Student: The target is a response regulator receiver protein from Desulfobacterales: MQTIIVADDDTNLRTMLRQILEIENYHVIEADNGQKVIDYVNEHPVDLVITDLIMPKKEGIETINELSKLFPDLPIFAMSGACMTDSKLYLEIAKKLGVVQTFLKPFDINEMLNAVKSVL

The starting binder is a nanobody, numbered sequentially along its chain: QVQLQESGGGLVQPGGSLRLSCAASGDVSRINLIGWYRQSPGKQRELVATIQSNGYTYHVYSVKGRFTISRENAKNAWYLQMNSLKPEDTGVYYCHALLEGGEQSWGQGTQVTVSS

Predicted starting complex, target first:
Amino acid sequence: MQTIIVADDDTNLRTMLRQILEIENYHVIEADNGQKVIDYVNEHPVDLVITDLIMPKKEGIETINELSKLFPDLPIFAMSGACMTDSKLYLEIAKKLGVVQTFLKPFDINEMLNAVKSVL
Amino acid sequence: QVQLQESGGGLVQPGGSLRLSCAASGDVSRINLIGWYRQSPGKQRELVATIQSNGYTYHVYSVKGRFTISRENAKNAWYLQMNSLKPEDTGVYYCHALLEGGEQSWGQGTQVTVSS
Repeated sequence: MQTIIVADDDTNLRTMLRQILEIENYHVIEADNGQKVIDYVNEHPVDLVITDLIMPKKEGIETINELSKLFPDLPIFAMSGACMTDSKLYLEIAKKLGVVQTFLKPFDINEMLNAVKSVL
Repeated sequence: QVQLQESGGGLVQPGGSLRLSCAASGDVSRINLIGWYRQSPGKQRELVATIQSNGYTYHVYSVKGRFTISRENAKNAWYLQMNSLKPEDTGVYYCHALLEGGEQSWGQGTQVTVSS
């Protein structure tokens, strides 16, 4: 069973993503900040990280940068919310850091599910 | 265990409306998530909308503003109101329940056909 981390401080969206991924038979670990993502990946095998770019304690860009250096083979998806005036800029930065795919909120969950299946 | 039964599908012209219903029986208090999925001919089943037990709703972008998922607690029923229907919305629509502990249940499906 493959393990996916979903990191987002929006509790409703994070819960919805977990539930939908569990329907597809993935094991899902929820995180509400980037430090929890780093801590978990250092101690457990993870097959994919899906992270929001704006989170408390450790920002998503910072998290992506650390993961890419420590775990260069770990695929990462990035999300950014429409409420940010520079959401596209942050997603472009995430692409330069090596994320596999980017999603601008609101996004089509079926697109995300297809992307998950393509990397796993 | 939960049993789901859909109804309300049919043939409708583009721009028309339909309301799908999903009736649940059995351990309905264990339902964490209800979803509507659809399967178009020759394609994989895809998510359309969900509603969590706390009332939070999600609609995929292609139906947002046109479809509305809702719940009627007194009848253990969920609905998908479909407005401004397009030929691309044609397919078999399934109700799905995710229960506490990860158990899943699917309805049998109801056909929606949008054609002139």

Where do they meet?

Tutor: Mainly on the target's helices, where hydrophobic Met16, Ile20, Ile23 and Ile109 lie among polar residues such as Asn12, Gln19 and Glu22. All the structures and binding effects here come from computation, not measurement.

Student: What does Leu98 to Tyr do in the binder's CDR3?

Tutor: Computed binding goes up sharply. Leucine rests against the target's Gln19 and Ile23. Tyrosine gives up Ile23 but hydrogen bonds to Arg18 and Glu22, which likely explains the gain, and the binder's Arg45 forms a salt bridge with the target's Glu24. This candidate becomes the parent sequence.

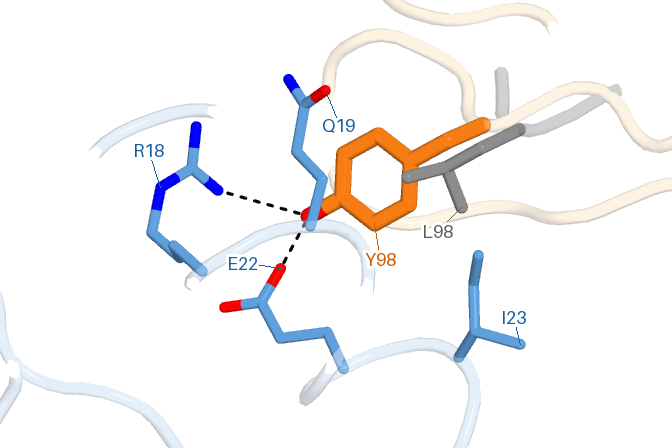
Leu98 to Tyr, with the old side chain gray, the new one orange and the target's Arg18, Gln19, Glu22 and Ile23 blue. Throughout, dashed lines are the polar contacts of just the one model drawn; the text goes by what most predictions agree on, which may be fewer bonds.

Student: And Asn32 to Gln in CDR1, with Tyr58 to Leu in CDR2?

Tutor: The pair is computed to be unfavorable, so the parent sequence stays. Either residue at 32 only grazes the target's Gln19. Leu58 keeps tyrosine's contact with the target's Met16 and Ile109 but, lacking a hydroxyl, loses the backbone hydrogen bonds to Phe107 and Ile109. That may be the cost in this setting.

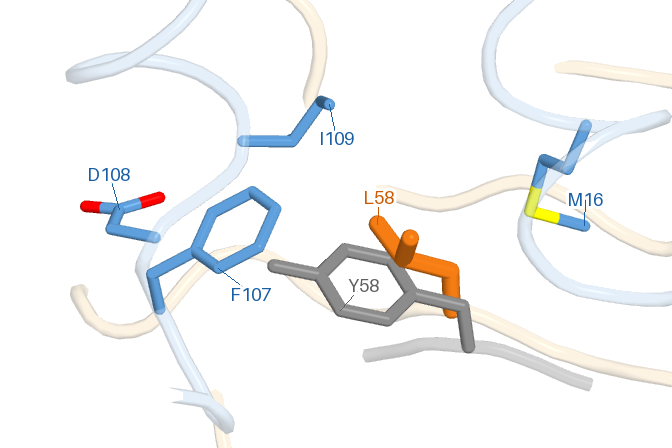
Tyr58 to Leu beside the target's Met16, Phe107, Asp108 and Ile109.

Student: What about Asn32 to Gln with Leu33 to Trp, both in CDR1?

Tutor: Computed binding goes down steeply. Gln32 drifts off the target. Trp33 adds a hydrogen bond to leucine's contact with the target's Gln19, but the Arg45 salt bridge disappears and the binder's Leu47 leaves the target's Ile109. The bulky ring may shift the fit.

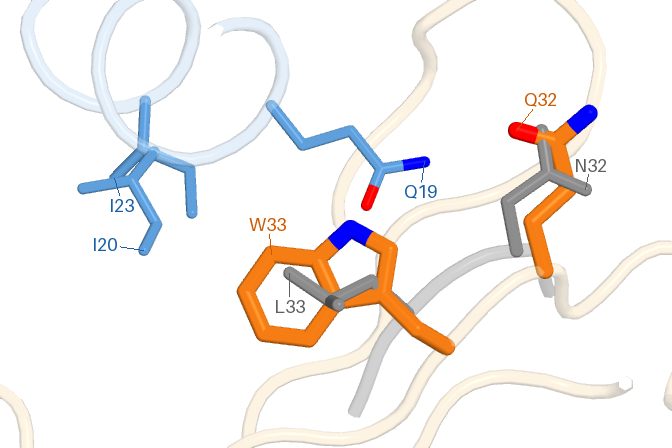
Leu33 to Trp and Asn32 to Gln near the target's Gln19, Ile20 and Ile23.

Student: Suppose Asn32 to Gln comes with Thr50 to Gly in CDR2.

Tutor: That is computed to be strongly unfavorable. Gln32 now hydrogen bonds to the target's Gln19, but glycine loses threonine's light touch on Met16 and Ile20. The binder's Tyr58 also loses its backbone hydrogen bonds, so removing a side chain perhaps unsettles its neighbors.

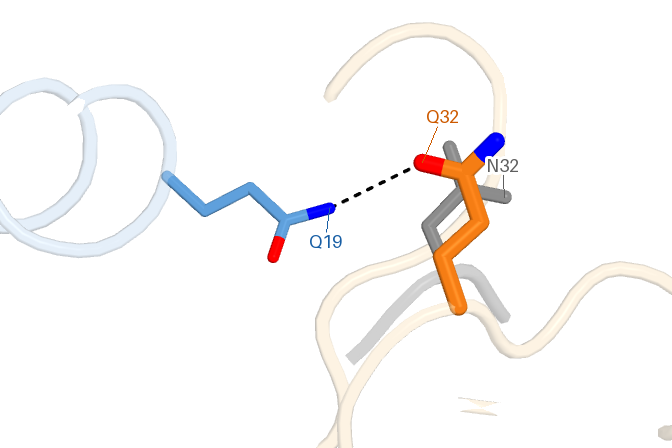
Asn32 to Gln beside the target's Gln19.

Student: How do Gln52 to Tyr and Asn54 to Gln fare in CDR2?

Tutor: Computed binding goes down a long way. Both original residues hydrogen bond to the target's Asn12, and larger ones may not fit there. The candidate has no reliable predicted placement, so its contacts cannot tell us.

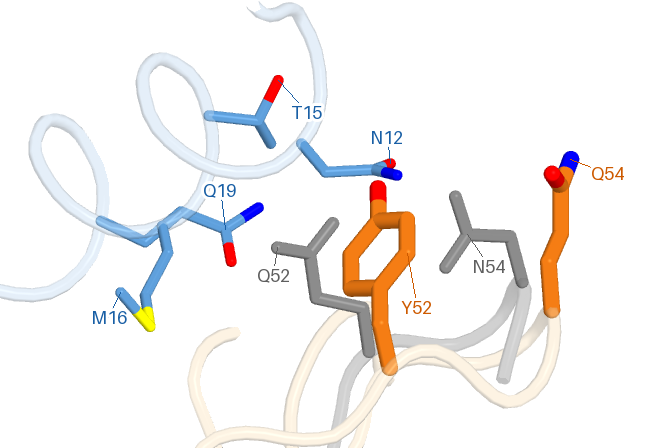
Gln52 to Tyr and Asn54 to Gln, laid onto the parent sequence's pose, near the target's Asn12, Thr15, Met16 and Gln19.

Student: What happens with His96 to Pro and Tyr98 to Leu in CDR3?

Tutor: Computed binding goes up, and both edits enter the parent sequence. Proline gives up histidine's contact with the target's Ile23. Leu98 loses tyrosine's hydrogen bonds but lies against Gln19, Glu22 and Ile23. The binder's Tyr37 now reaches the target's Ile23, and Thr50 reaches Ile20. Since Leu98 merely restores the starting residue, Pro96 is the likely source, perhaps letting the surfaces settle closer.

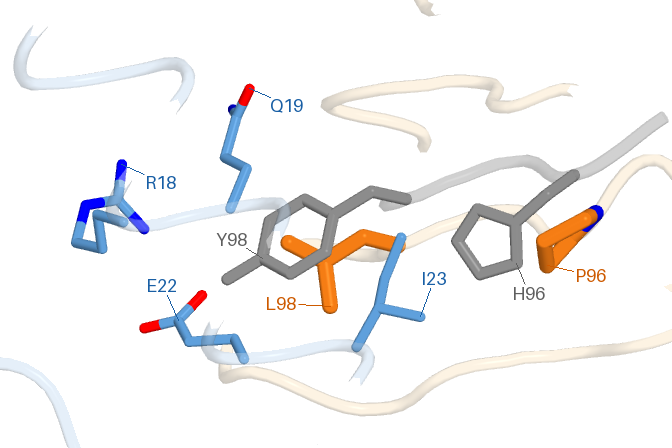
Tyr98 to Leu and His96 to Pro near the target's Arg18, Gln19, Glu22 and Ile23.

Student: Now Asn32 to Gln, Gln52 to Asn and Tyr58 to Leu together?

Tutor: The combination is computed to be favorable and becomes the parent sequence. Gln32 stays peripheral. The shorter Asn52 trades a backbone hydrogen bond at the target's Asn12 for a bond to Gln19, while still touching Met16. Leu58 retains only Ile109, and the binder's Tyr37 gains a hydrogen bond to the target's Glu24 as Arg45 lets go. The edits at 32 and 58 lowered computed binding earlier, so Asn52 or the changed CDR3 may make the difference.

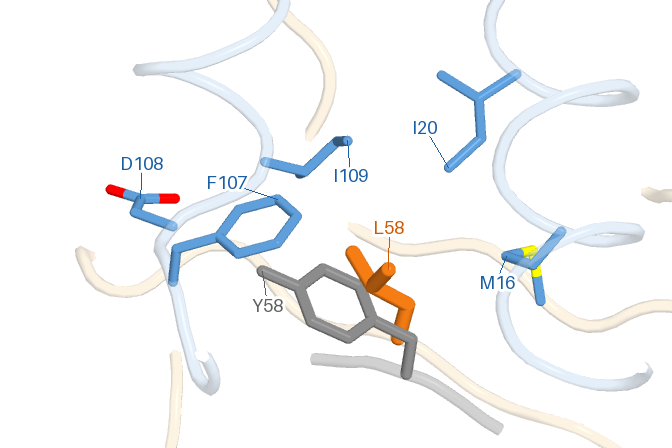
Tyr58 to Leu near the target's Met16, Ile20, Phe107, Asp108 and Ile109.

Student: What of Asn52 to Leu with Leu98 to Phe?

Tutor: Computed binding goes down heavily, and no dependable arrangement emerges. Leucine cannot make asparagine's hydrogen bond to the target's Gln19, and phenylalanine adds bulk beside Glu22 and Ile23. Either could be responsible.

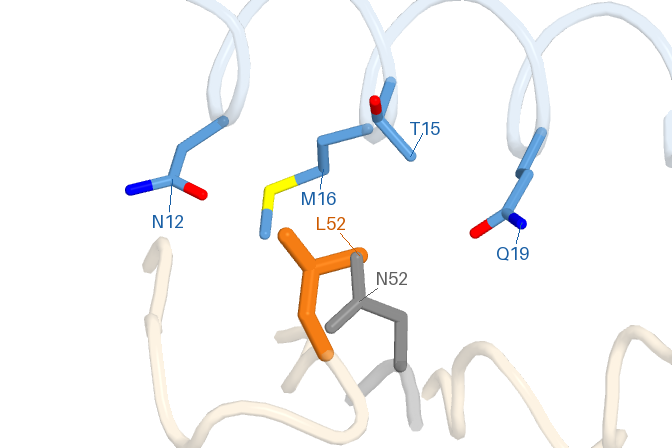
Asn52 to Leu near the target's Asn12, Thr15, Met16 and Gln19.

Student: And Pro96 to Leu with Leu98 to Phe?

Tutor: Computed binding is about level, so the parent sequence stays. Leu96 meets the target's Ile23 more fully than proline, and Phe98 keeps leucine's partners, but the binder's Tyr37 loses the target's Glu24. Phenylalanine is tolerated here, which casts suspicion on Leu52 in the previous candidate.

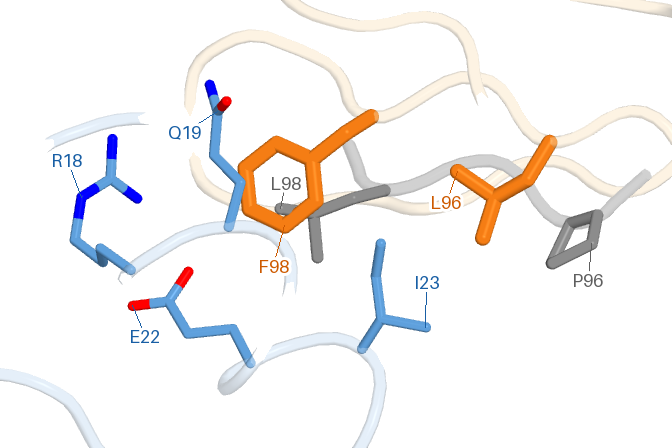
Leu98 to Phe and Pro96 to Leu near the target's Arg18, Gln19, Glu22 and Ile23.

Student: What if Leu33, Tyr56 and Leu58 each go to Phe?

Tutor: Together they are computed to be very unfavorable. Phe33 adds the target's Ile20 to leucine's contacts, Phe56 stays against Asn12 and Met16, and Phe58 stays against Ile109. However, the binder's Asn52 loses its bond to the target's Gln19. The new rings may hold the surfaces apart, though no single edit can be blamed.

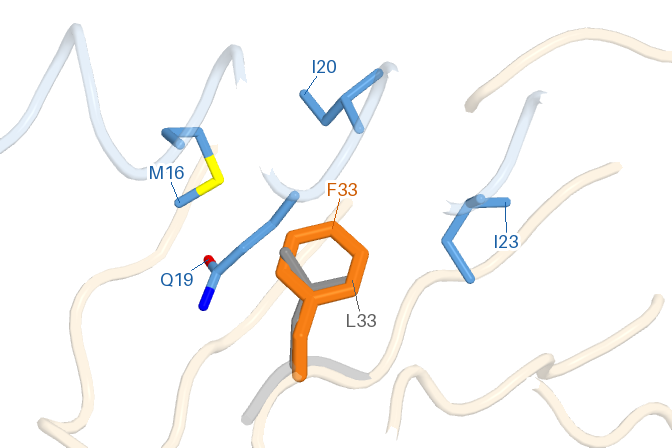
Leu33 to Phe near the target's Met16, Gln19, Ile20 and Ile23.

Student: How about Asn52 to Phe, Tyr56 to Leu and Leu98 to Ile?

Tutor: There is a large drop in computed binding. The original residues cover the target's helix from Asn12 to Ile23, but this candidate's position is too uncertain to read new contacts. Once more, a small polar residue at 52 gives way to a larger hydrophobic one, a plausible cause.

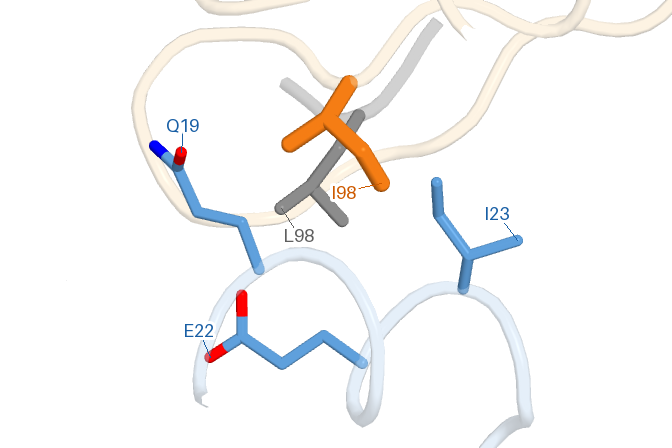
Leu98 to Ile near the target's Gln19, Glu22 and Ile23.

Student: What does Val28 to Ile do in CDR1?

Tutor: Computed binding hardly moves. Neither residue makes lasting contact with the target, so the extra carbon has little to act on. The parent sequence keeps valine.

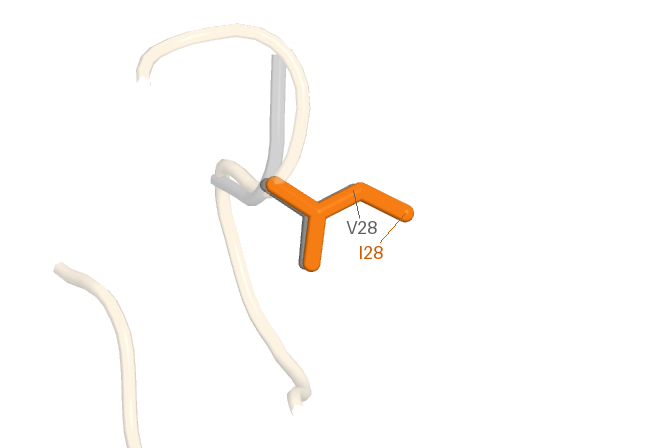
Val28 to Ile, with no target residue close enough to draw.

Student: And Leu33 to Thr with Tyr56 to Leu?

Tutor: Computed binding is essentially unchanged, and neither edit is kept. Thr33 holds the target's Gln19 but loses Met16 and Ile23, while Leu56 covers Asn12 and Met16 as tyrosine does. The binder's Asn52 loses its Gln19 bond, so that bond seems dispensable here, perhaps offset by a new one from Gln32 to the target's Arg18.

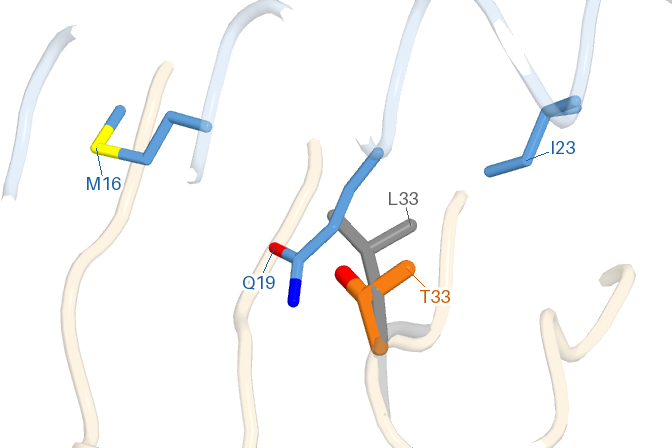
Leu33 to Thr near the target's Met16, Gln19 and Ile23.

Student: What about Thr50 to Ile, Leu58 to Phe and, in CDR3, Gln104 to Ala?

Tutor: Computed binding goes down markedly. Ile50 still meets the target's Ile20, and Phe58 adds Met16. Alanine keeps contact with Ile23 but cannot make glutamine's hydrogen bonds to Asn25 and the backbone of Glu22 and Ile23. Losing that anchor probably hurts, though added bulk at 50 and 58 may too.

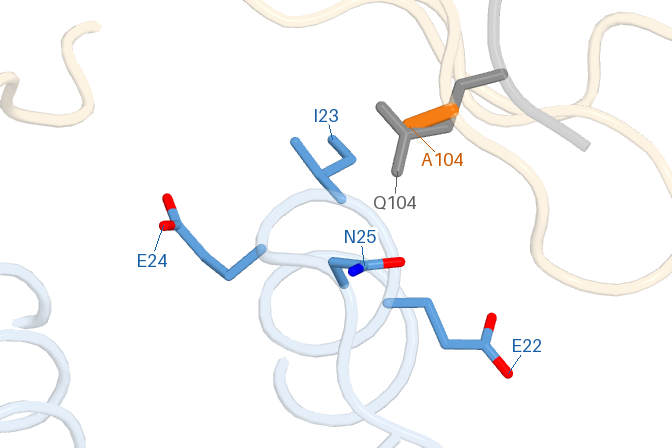
Gln104 to Ala near the target's Glu22, Ile23, Glu24 and Asn25.

Student: Then Asn52 to Ile with Tyr56 to Gly?

Tutor: The pair is computed to be highly unfavorable. Ile52 touches the target's Met16 but cannot hydrogen bond to Gln19, and glycine abandons tyrosine's contact with Asn12 and Met16. Stripping away both polarity and cover at this end of the helix may explain it.

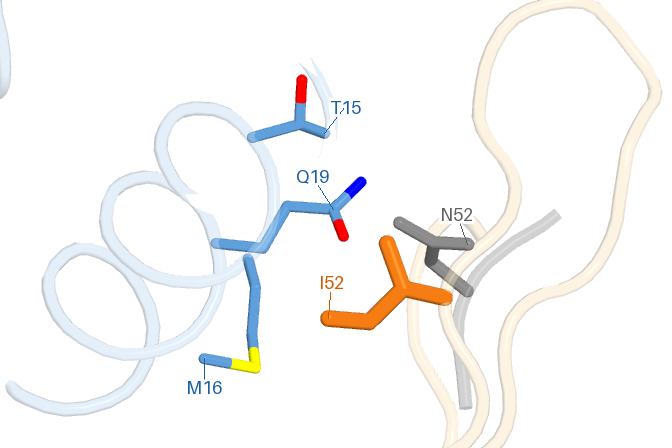
Asn52 to Ile near the target's Thr15, Met16 and Gln19.

Student: How do Leu33 to Phe, Thr50 to Val and Tyr56 to Thr fare?

Tutor: Computed binding goes down. Val50 gains the target's Met16 alongside Ile20, but Phe33 loses Met16, and Thr56 only skims Asn12 and Met16. Threonine may be too short to replace tyrosine, though the effects cannot be separated.

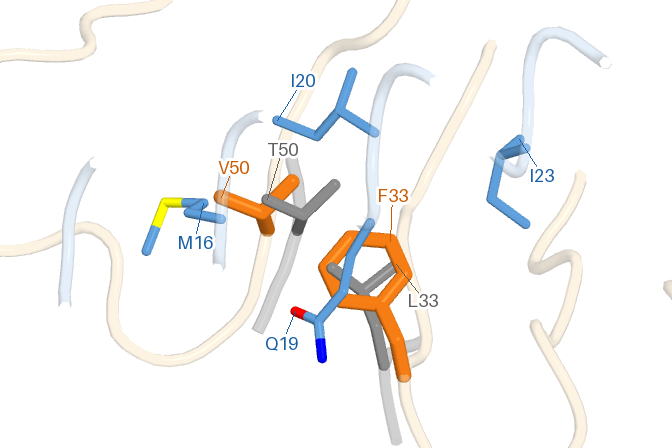
Leu33 to Phe and Thr50 to Val near the target's Met16, Gln19, Ile20 and Ile23.

Student: And Ser53 to Asp in CDR2?

Tutor: Computed binding stays much the same, and the edit is not kept. Serine sits clear of the target and aspartate only brushes its Gln19, so the charge appears to find no useful partner.

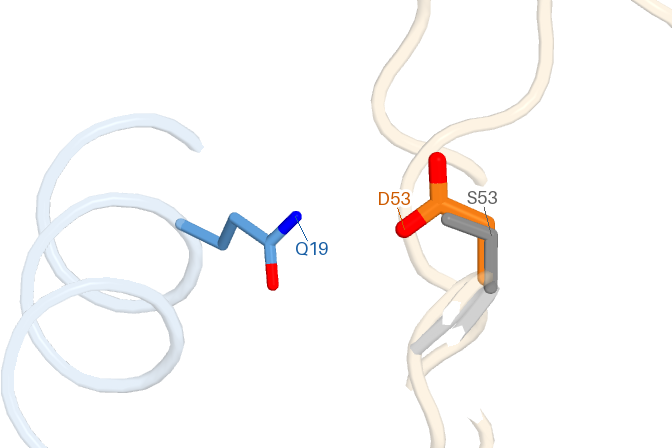
Ser53 to Asp beside the target's Gln19.

Student: Which design comes out best overall?

Tutor: The parent sequence carrying Asn32 to Gln, Gln52 to Asn, Tyr58 to Leu and His96 to Pro, with Leu98 restored. Its computed binding is far above the start's, and its interface is confidently predicted: QVQLQESGGGLVQPGGSLRLSCAASGDVSRIQLIGWYRQSPGKQRELVATINSNGYTLHVYSVKGRFTISRENAKNAWYLQMNSLKPEDTGVYYCPALLEGGEQSWGQGTQVTVSS

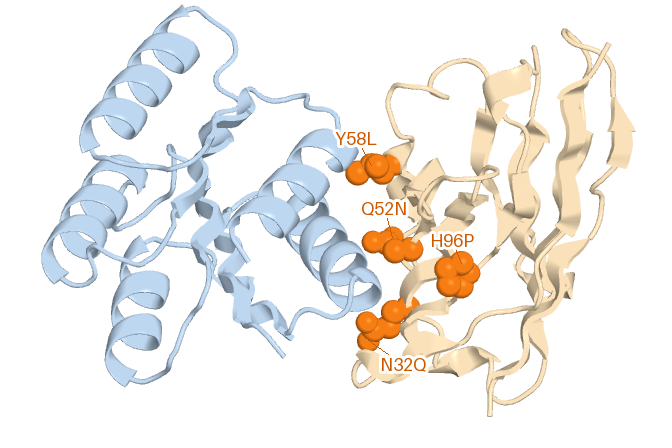
The final complex, with the target pale blue, the binder pale orange and side chains that differ from the start as orange spheres.

Student: So what does this target want from a binder?

Tutor: The predictions favor moderately sized side chains over its hydrophobic patch: the binder's Leu33 and Leu98 around the target's Gln19 and Ile23, Thr50 on Ile20, and Leu47 and Leu58 on Ile109. Position 98 can also take a ring, proline appears to suit 96, and 56 seems to need tyrosine or leucine to cover the target's Asn12 and Met16.

Polar groups complete the predicted fit: the binder's Asn52 bonds to the target's Gln19, Tyr37 to Glu24, Gln104 to Asn25 and nearby backbone, and Tyr61 to the backbone around Pro106.

The predictions disfavor hydrophobic or aromatic residues at 52, rings at 33, phenylalanine at 58, replacing Thr50 and cutting back 56 or 104 to very small residues. Each of those warnings rests on combined edits, so the blame remains an inference.